A review of antibody Fv variants against a Fido domain-containing protein

Target, a Fido domain-containing protein: MSGWRFLDREIALAIHEHVLAAHGGSVGVISEEALEGALRRPLDLARAAPRCDAARLAAATAAGFIRNHPFMQGKKRVALVALELFLADNGYDLAASDEELFVVMSQFAGREIEEEVLAGWVRDHVVSRAARGDRMRA

Starting Fv, numbered sequentially along the heavy and light chains separately: VH: QVQLVQSGAEVKKPGASVKVSCKASGYTFTFYDIHWVRQAPGQGLEWMGRIVAYDDYTKYAPRLQDRVTMTRDTSTSTVYMELSSLRSEDTAVYYCARRDSEEPLGYWGQGTTVTVSS VL: DVVMTQSPLSLPVTLGQPASISCKSSQSLDDNILSSQLHWFQQRPGQSPRRLIYKVSNRFSGVPDRFSGSGSGTDFTLKISRVEAEDVGVYYCMQRYKGIPTFGQGTRLEIK

Backbone model:
Amino acid sequence: MSGWRFLDREIALAIHEHVLAAHGGSVGVISEEALEGALRRPLDLARAAPRCDAARLAAATAAGFIRNHPFMQGKKRVALVALELFLADNGYDLAASDEELFVVMSQFAGREIEEEVLAGWVRDHVVSRAARGDRMRA
Amino acid sequence: QVQLVQSGAEVKKPGASVKVSCKASGYTFTFYDIHWVRQAPGQGLEWMGRIVAYDDYTKYAPRLQDRVTMTRDTSTSTVYMELSSLRSEDTAVYYCARRDSEEPLGYWGQGTTVTVSS
Amino acid sequence: DVVMTQSPLSLPVTLGQPASISCKSSQSLDDNILSSQLHWFQQRPGQSPRRLIYKVSNRFSGVPDRFSGSGSGTDFTLKISRVEAEDVGVYYCMQRYKGIPTFGQGTRLEIK
């Protein structure tokens, strides 16, 4: 269909466990329906808008975990890691620090910025691995 | 093509309420916020608030927050703006608008004229 | 709230001449995370507002290159290099820094 690689349930659980091992808190899924909805969000967007870029889909991936809140703890960190992993799985790197991404994710979670604004920030900082490799070889 | 089609003009008396609809089409309704902006005759634009179509979260301009309510119906892809305790200064054209990622308020409805007269 | 102040409020211009519109914010719109969220809209007579410039200086698709935006901090400018008859209307700046969006009062551009 779209050619994008989306996160699945197994990967989302692994992210959650990883985040809690690094930052503390209680492991747990609050709602399986919320988790399924979070995972579907970027897929549904890609089907409805075939011209979406990686940045918009990465923002939708993060938004699913922030808005549906499927885990007991760590939603901002899970969303951050999920966004980075979505980009990496699709051949992109984020040219920004984890601290910068956590700040913008916190603004999104706190309703200070909209999902489309988060996507715009991601777009300003995303680099294709092929283009980055070519440029660095010069 | 993104379209926002609003309900028709309304004439109201002071103290009444008005509810304006905005039907969205051409995109996935739950992925974008809808904003409301009004314009009194011969005056500028005033932002009224926004609603997140996905989870119904709303943010209102402080000046209006006691009188404005925004709701949505995902089954009809429609947003509603209700303004209560109407005054003559609420006479305006009311617009719904959708944000794009880097292009704020890039799509506007046709506007709904609300006239408040005694 | 961030107050946006436009000047002039009325701008009569001779056809073919340049026009310049100032927009000043009550707080700096500089941000270490997001580019300045200062946008311009045009409203032709009898029409809904339409997008013109976003993030200070980026033209929306279909906007002629005679329109340009610049500025930073609290001071922003929209310029039209050669005013055409179709440019008649009201121009609004809007900020979307943290908090609620706010508009300038509008600048009415008219042909002399």

All structures and binding effects described here were computed, and none was measured.

1. With heavy D33S installed, the Fv was predicted to be an inferior binder to the starting design, which remained the incumbent. The substitution exchanged a carboxylate in CDR-H1 for a small neutral hydroxyl. Neither design could be placed reliably on the target, so contacts could not explain the result.

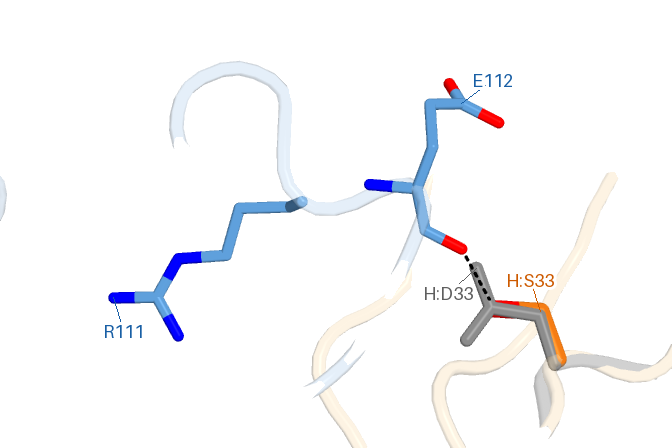
Heavy D33S near target R111 and E112, with the old binder laid onto the new pose, the old side chain in gray, the new one in orange and target residues in blue. Dashes in these pictures mark polar contacts in a single prediction; the discussion ignores those that don't recur across predictions.

2. Computed for heavy F31I with heavy Y32H: weaker binding than the incumbent's. Neighboring aromatic residues in CDR-H1 became a branched aliphatic and a smaller, more polar ring. The binding mode stayed uncertain, and the effects of the two substitutions could not be separated.

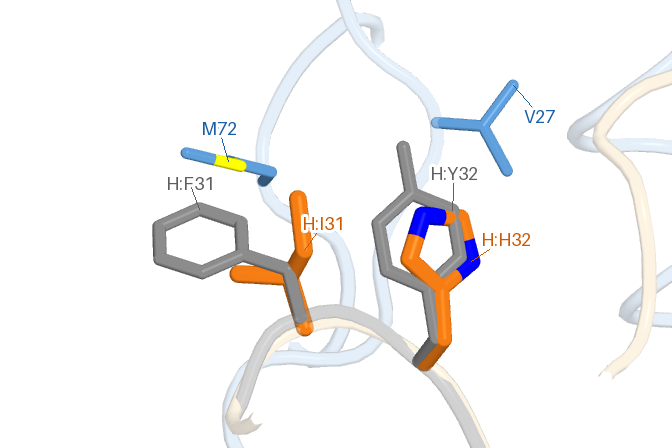
Heavy F31I and Y32H near target V27 and M72, with the old binder laid onto the new pose.

3. The modelled grip of the heavy Y54L variant on the target loosened. Leucine kept this CDR-H2 position hydrophobic but gave up the ring and its hydroxyl. Without a dependable structure for either complex, it was unclear which feature mattered.

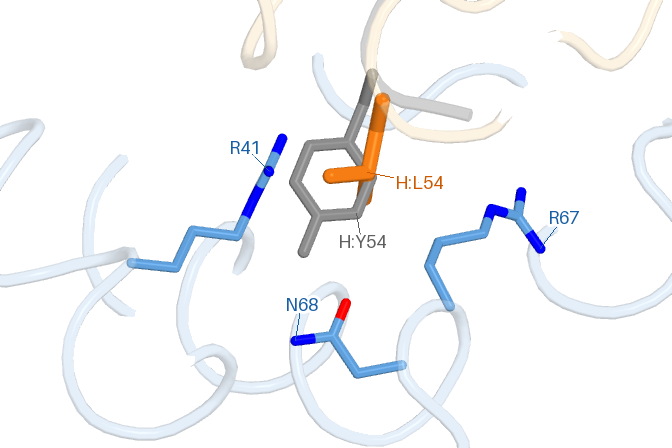
Heavy Y54L with target R41, R67 and N68.

4. Introducing heavy D33H and heavy Y57D lowered the predicted affinity. The pair removed an acid from CDR-H1 and put one in place of an aromatic ring in CDR-H2. The Fv again had no well-defined position on the target, leaving the cause unresolved.

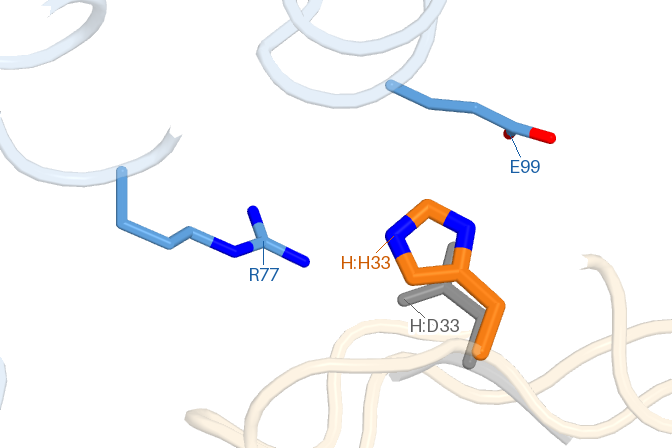
Heavy D33H near target R77 and E99, with the old binder laid onto the new pose.

5. The light R96T variant was predicted to be a weaker binder than the incumbent, still the starting design. A long, positively charged side chain in CDR-L3 became short and neutral. No trustworthy contacts were available to interpret the loss.

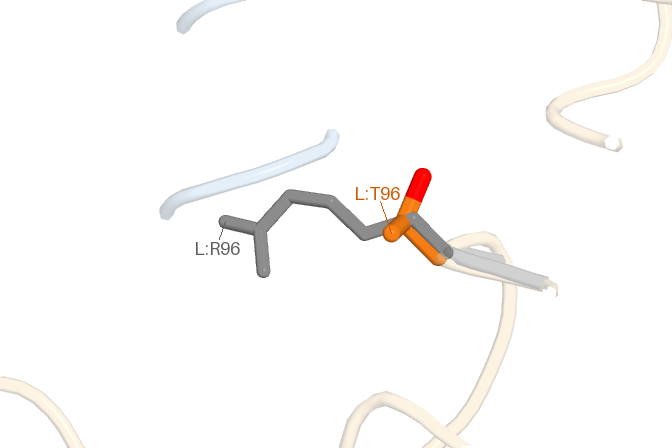
Light R96T, with the old binder laid onto the new pose and no target residue close enough to draw.

6. Predicted binding after heavy R99N: greatly improved. The Fv now adopted a well-defined pose, in which heavy N99 of CDR-H3 formed a hydrogen bond to target E114. Charge alone would have favored arginine beside a glutamate, so a plausible inference was that its bulk had obstructed seating, whereas the compact amide fitted. The arginine's own contacts were unknown. This variant became the incumbent.

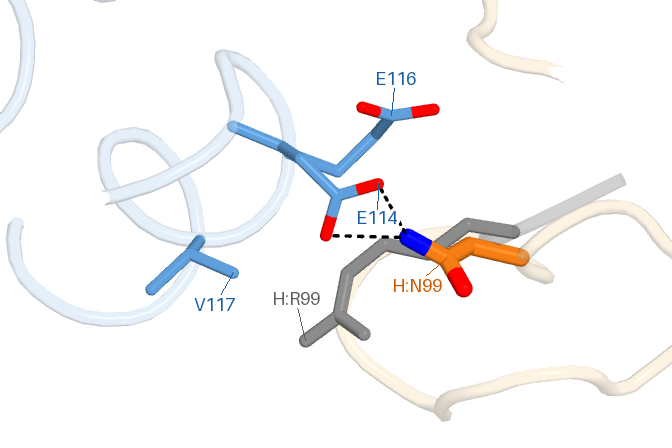
Heavy R99N with target E114, E116 and V117.

7. With heavy F31V and heavy S101D installed, the Fv was modelled as a far inferior binder. In the incumbent, heavy F31 lay against target R41, D44 and L45 and made a backbone hydrogen bond to target R56, while heavy S101 in CDR-H3 only grazed target E116 and R123. The variant could no longer be placed reliably. Valine may have been too small to cover that helical surface, or the new aspartate may have been repelled by target E116. Neither substitution was tested alone, and neither was kept.

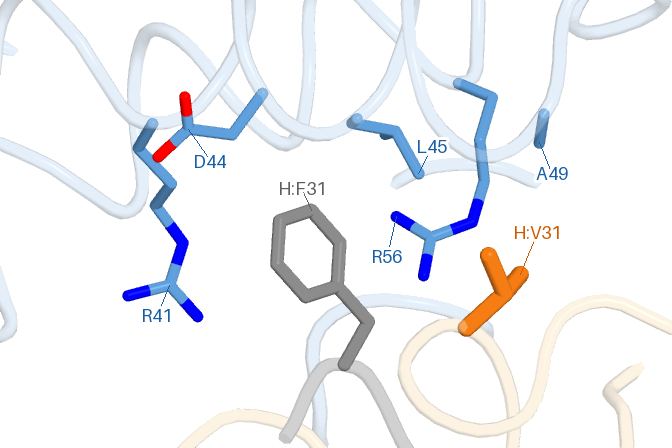
Heavy F31V with target R41, D44, L45, A49 and R56.

8. Computed for heavy Y57W with light I33R: much weaker binding. Tryptophan at heavy 57 rested against target R111, as tyrosine had. Light I33 in CDR-L1 had nestled against target E100, V104 and W121, whereas arginine leaned on target V103 and retained the backbone hydrogen bond to W121. Placing a charge on this largely hydrophobic patch was a likely cost, although the bulkier tryptophan could also have contributed. The incumbent stood.

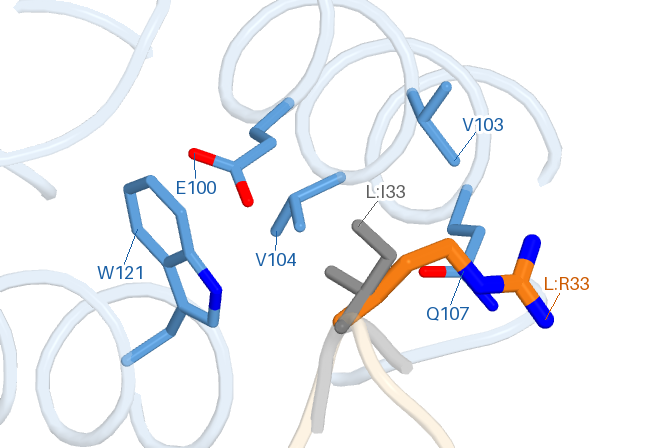
Light I33R with target E100, V103, V104, Q107 and W121.

9. The predicted grip of the variant carrying heavy F29L and light P101F tightened. Heavy 29 in CDR-H1 made no persistent target contact as either residue, and light 101 in CDR-L3 went from none to a glancing contact with target E114. Elsewhere, heavy Y54 gained contact with target R41, and light G99 formed a main-chain hydrogen bond with the backbone of target E112. The benefit therefore seemed indirect, perhaps from loops settling differently, and could not be assigned to either substitution. Both joined heavy R99N in the new incumbent.

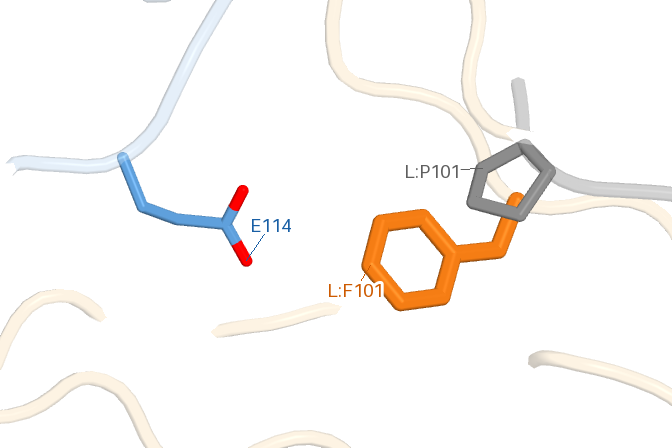
Light P101F with target E114.

10. Introducing heavy V52E and light I33A kept the predicted affinity about where it was. Heavy V52 in CDR-H2 had only brushed target R111, and glutamate formed a salt bridge with it. Light I33 had covered target E100, V103, V104 and W121, but alanine touched only W121 and lost the backbone hydrogen bond to it. Heavy F31 gained contact with target A48 and heavy R50 with target E114, while heavy D33 approached the like-charged target E116. Heavy Y32 left target E116, and the hydrogen bonds from heavy H35 to target E114 and from heavy R50 to the target R111 backbone disappeared. The rearrangement brought no evident net advantage, and the incumbent stayed.

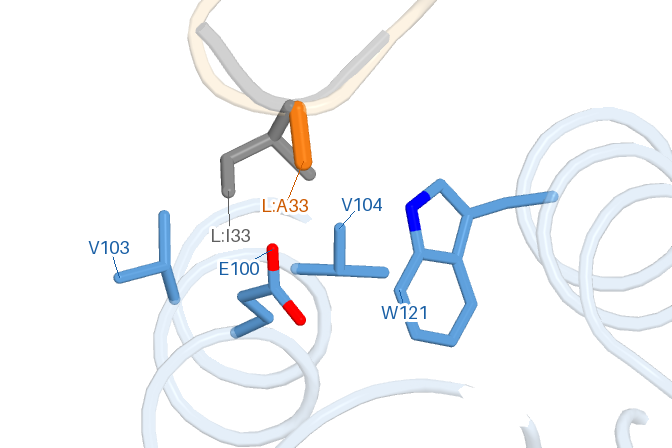
Light I33A with target E100, V103, V104 and W121.

11. The variant with heavy V52E alone was scarcely different from the incumbent in computed binding. A salt bridge again replaced the marginal contact with target R111. Heavy R50 exchanged its hydrogen bond to that residue's backbone for packing and a salt bridge with target E114, and heavy F31 reached target A48. However, heavy H35 and N99 both lost their hydrogen bonds to target E114. The new ion pairs appeared to compensate for displaced polar contacts without adding anything, and the substitution was not retained.

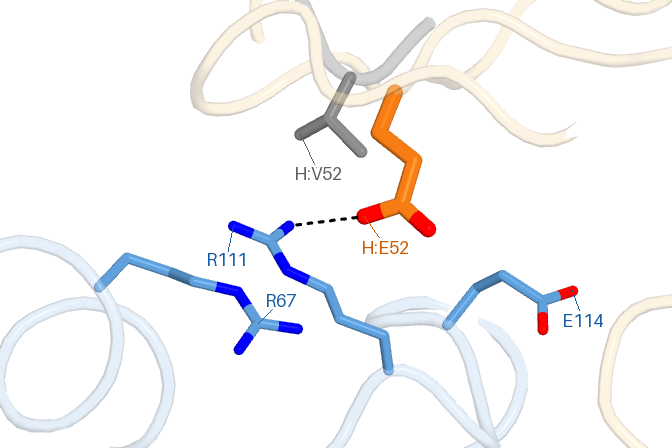
Heavy V52E with target R67, R111 and E114.

12. Predicted binding after light I33A alone: essentially unchanged. Of the isoleucine's contacts with target E100, V103, V104 and W121, alanine preserved the packing against V104 and the backbone hydrogen bond to W121. Light D31 also gained a hydrogen bond to target Q107, which may have offset the lost surface. A large side chain thus seemed dispensable here, suggesting that any harm from the earlier arginine came from its charge or length. The incumbent kept its isoleucine.

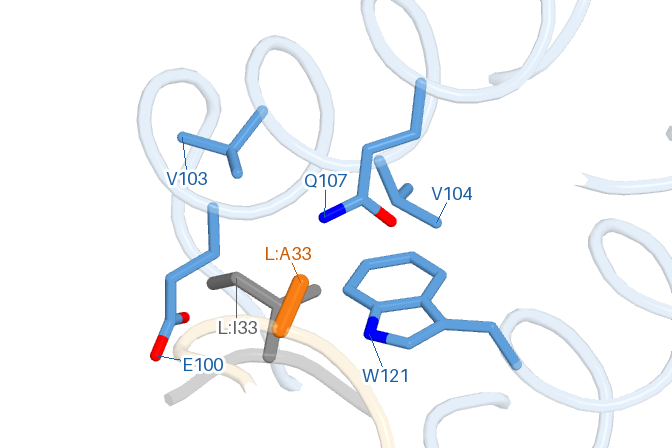
Light I33A with target E100, V103, V104, Q107 and W121.

13. With heavy R50T and heavy D55Y installed, the Fv was predicted to be a far inferior binder. Both CDR-H2 residues had held target R111, heavy R50 by a hydrogen bond to its backbone and heavy D55 by a salt bridge. Threonine made no lasting contact, and tyrosine lay against target R67 instead. Heavy T30 lost its backbone hydrogen bond to target R41, heavy H35 lost its bond to target E114, and the like-charge neighbor of heavy D33 changed from target E114 to E116. New contacts of heavy F31 with target A48 and heavy V52 with target E114 did not make up the difference. Because the heavy V52E variants had tolerated losing the heavy R50 and H35 hydrogen bonds, leaving target R111 without its acidic partner was a plausible cause, though not an isolated one. Both substitutions were dropped.

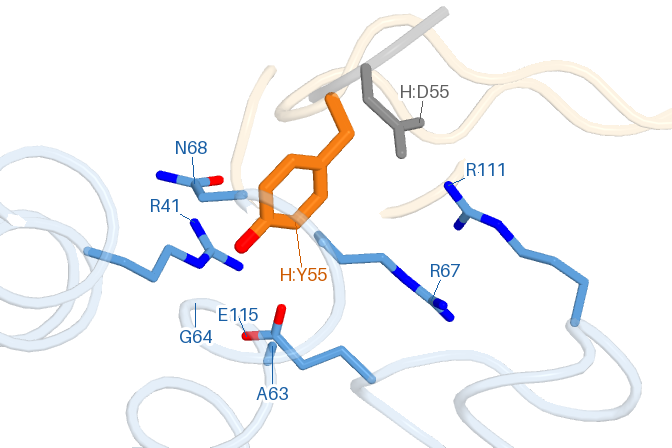
Heavy D55Y with nearby target residues, including R41, R67, N68 and R111.

14. Computed for heavy F31T with light K98Y: much weaker binding. Heavy F31 had covered target R41, D44 and L45, with a backbone hydrogen bond to target R56, whereas light K98 in CDR-L3 had only skimmed target E112. The variant had no reliable binding mode and was not kept. As in variant 7, a small beta-branched residue at heavy 31 coincided with loss of the pose. This pointed to the aromatic ring, although each case included a second substitution.

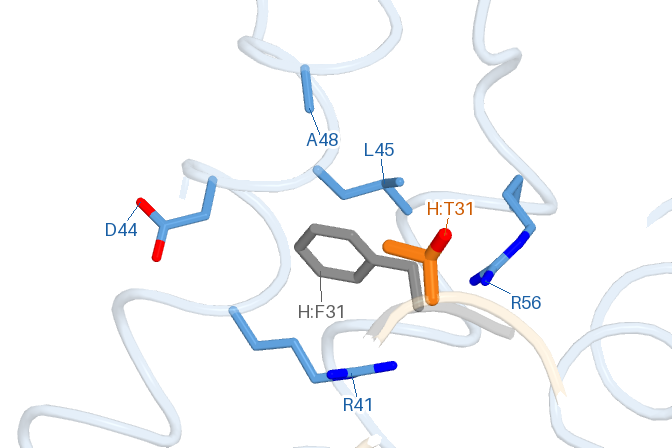
Heavy F31T near target R41, D44, L45, A48 and R56, with the variant laid onto the earlier design's pose.

15. The modelled grip of the variant carrying heavy T28A and heavy D33S neither tightened nor loosened appreciably. Heavy 28 in CDR-H1 remained at the fringe of target A48. Serine at heavy 33 removed a negative charge close to target E114 but made only faint contact with it and with target E116. Relieving that repulsion might have been expected to help, and the contacts did not explain why the pair gave no gain. Heavy D33S alone had been unfavorable in the starting design, so neither background showed a benefit. The incumbent was retained.

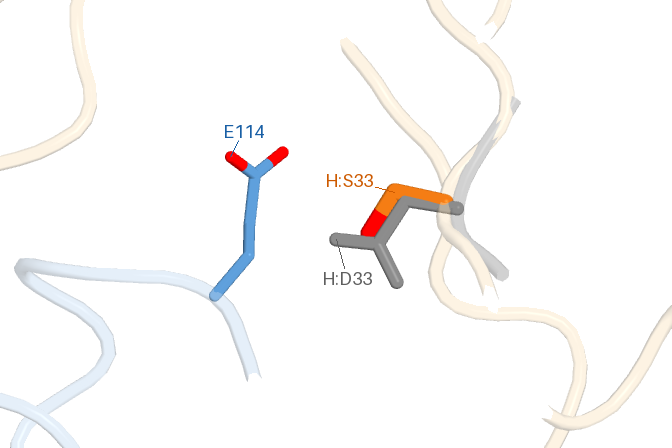
Heavy D33S with target E114.

The best design overall was variant 9, which carried heavy F29L, heavy R99N and light P101F and was predicted to bind far better than the start: VH: QVQLVQSGAEVKKPGASVKVSCKASGYTLTFYDIHWVRQAPGQGLEWMGRIVAYDDYTKYAPRLQDRVTMTRDTSTSTVYMELSSLRSEDTAVYYCARNDSEEPLGYWGQGTTVTVSS VL: DVVMTQSPLSLPVTLGQPASISCKSSQSLDDNILSSQLHWFQQRPGQSPRRLIYKVSNRFSGVPDRFSGSGSGTDFTLKISRVEAEDVGVYYCMQRYKGIFTFGQGTRLEIK

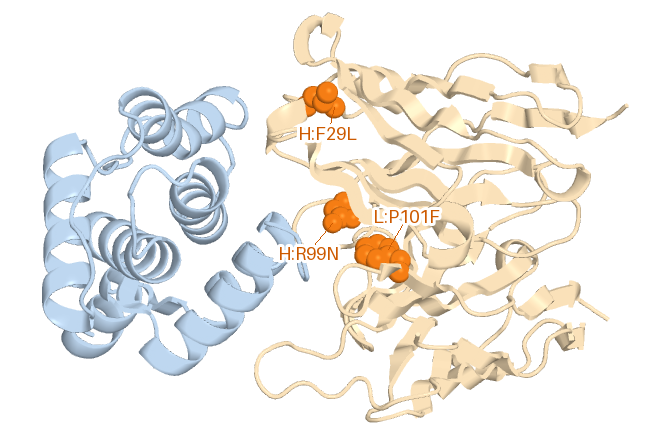
The final complex, with the target in pale blue, the binder in pale orange and the side chains that differ from the start as orange spheres.

The predictions most clearly favored a compact, neutral asparagine over arginine at heavy 99, facing target E114 and E116. Heavy H35 and light R96 supplied a hydrogen bond and a salt bridge to target E114, while heavy E102 and light K55 paired with target R123 and D124 respectively, although those last two pairings were never tested. Heavy L29 and light F101 were favored together, apparently for their influence on neighboring contacts.

On less direct evidence, the models favored an aromatic ring at heavy 31 against target R41, D44 and L45, and tyrosine at heavy 54 against target R41, R67 and N68. Around target R111 they favored an acid at heavy 55, supported by heavy R50 and Y57. The patch around target V104 and W121 suited a nonpolar residue at light 33, where alanine sufficed. The predictions argued against shrinking heavy 31, placing arginine at light 33 or stripping target R111 of its polar partners, each seen only in paired substitutions. An added salt bridge at heavy 52, or removal of the acid at heavy 33, offered no predicted gain.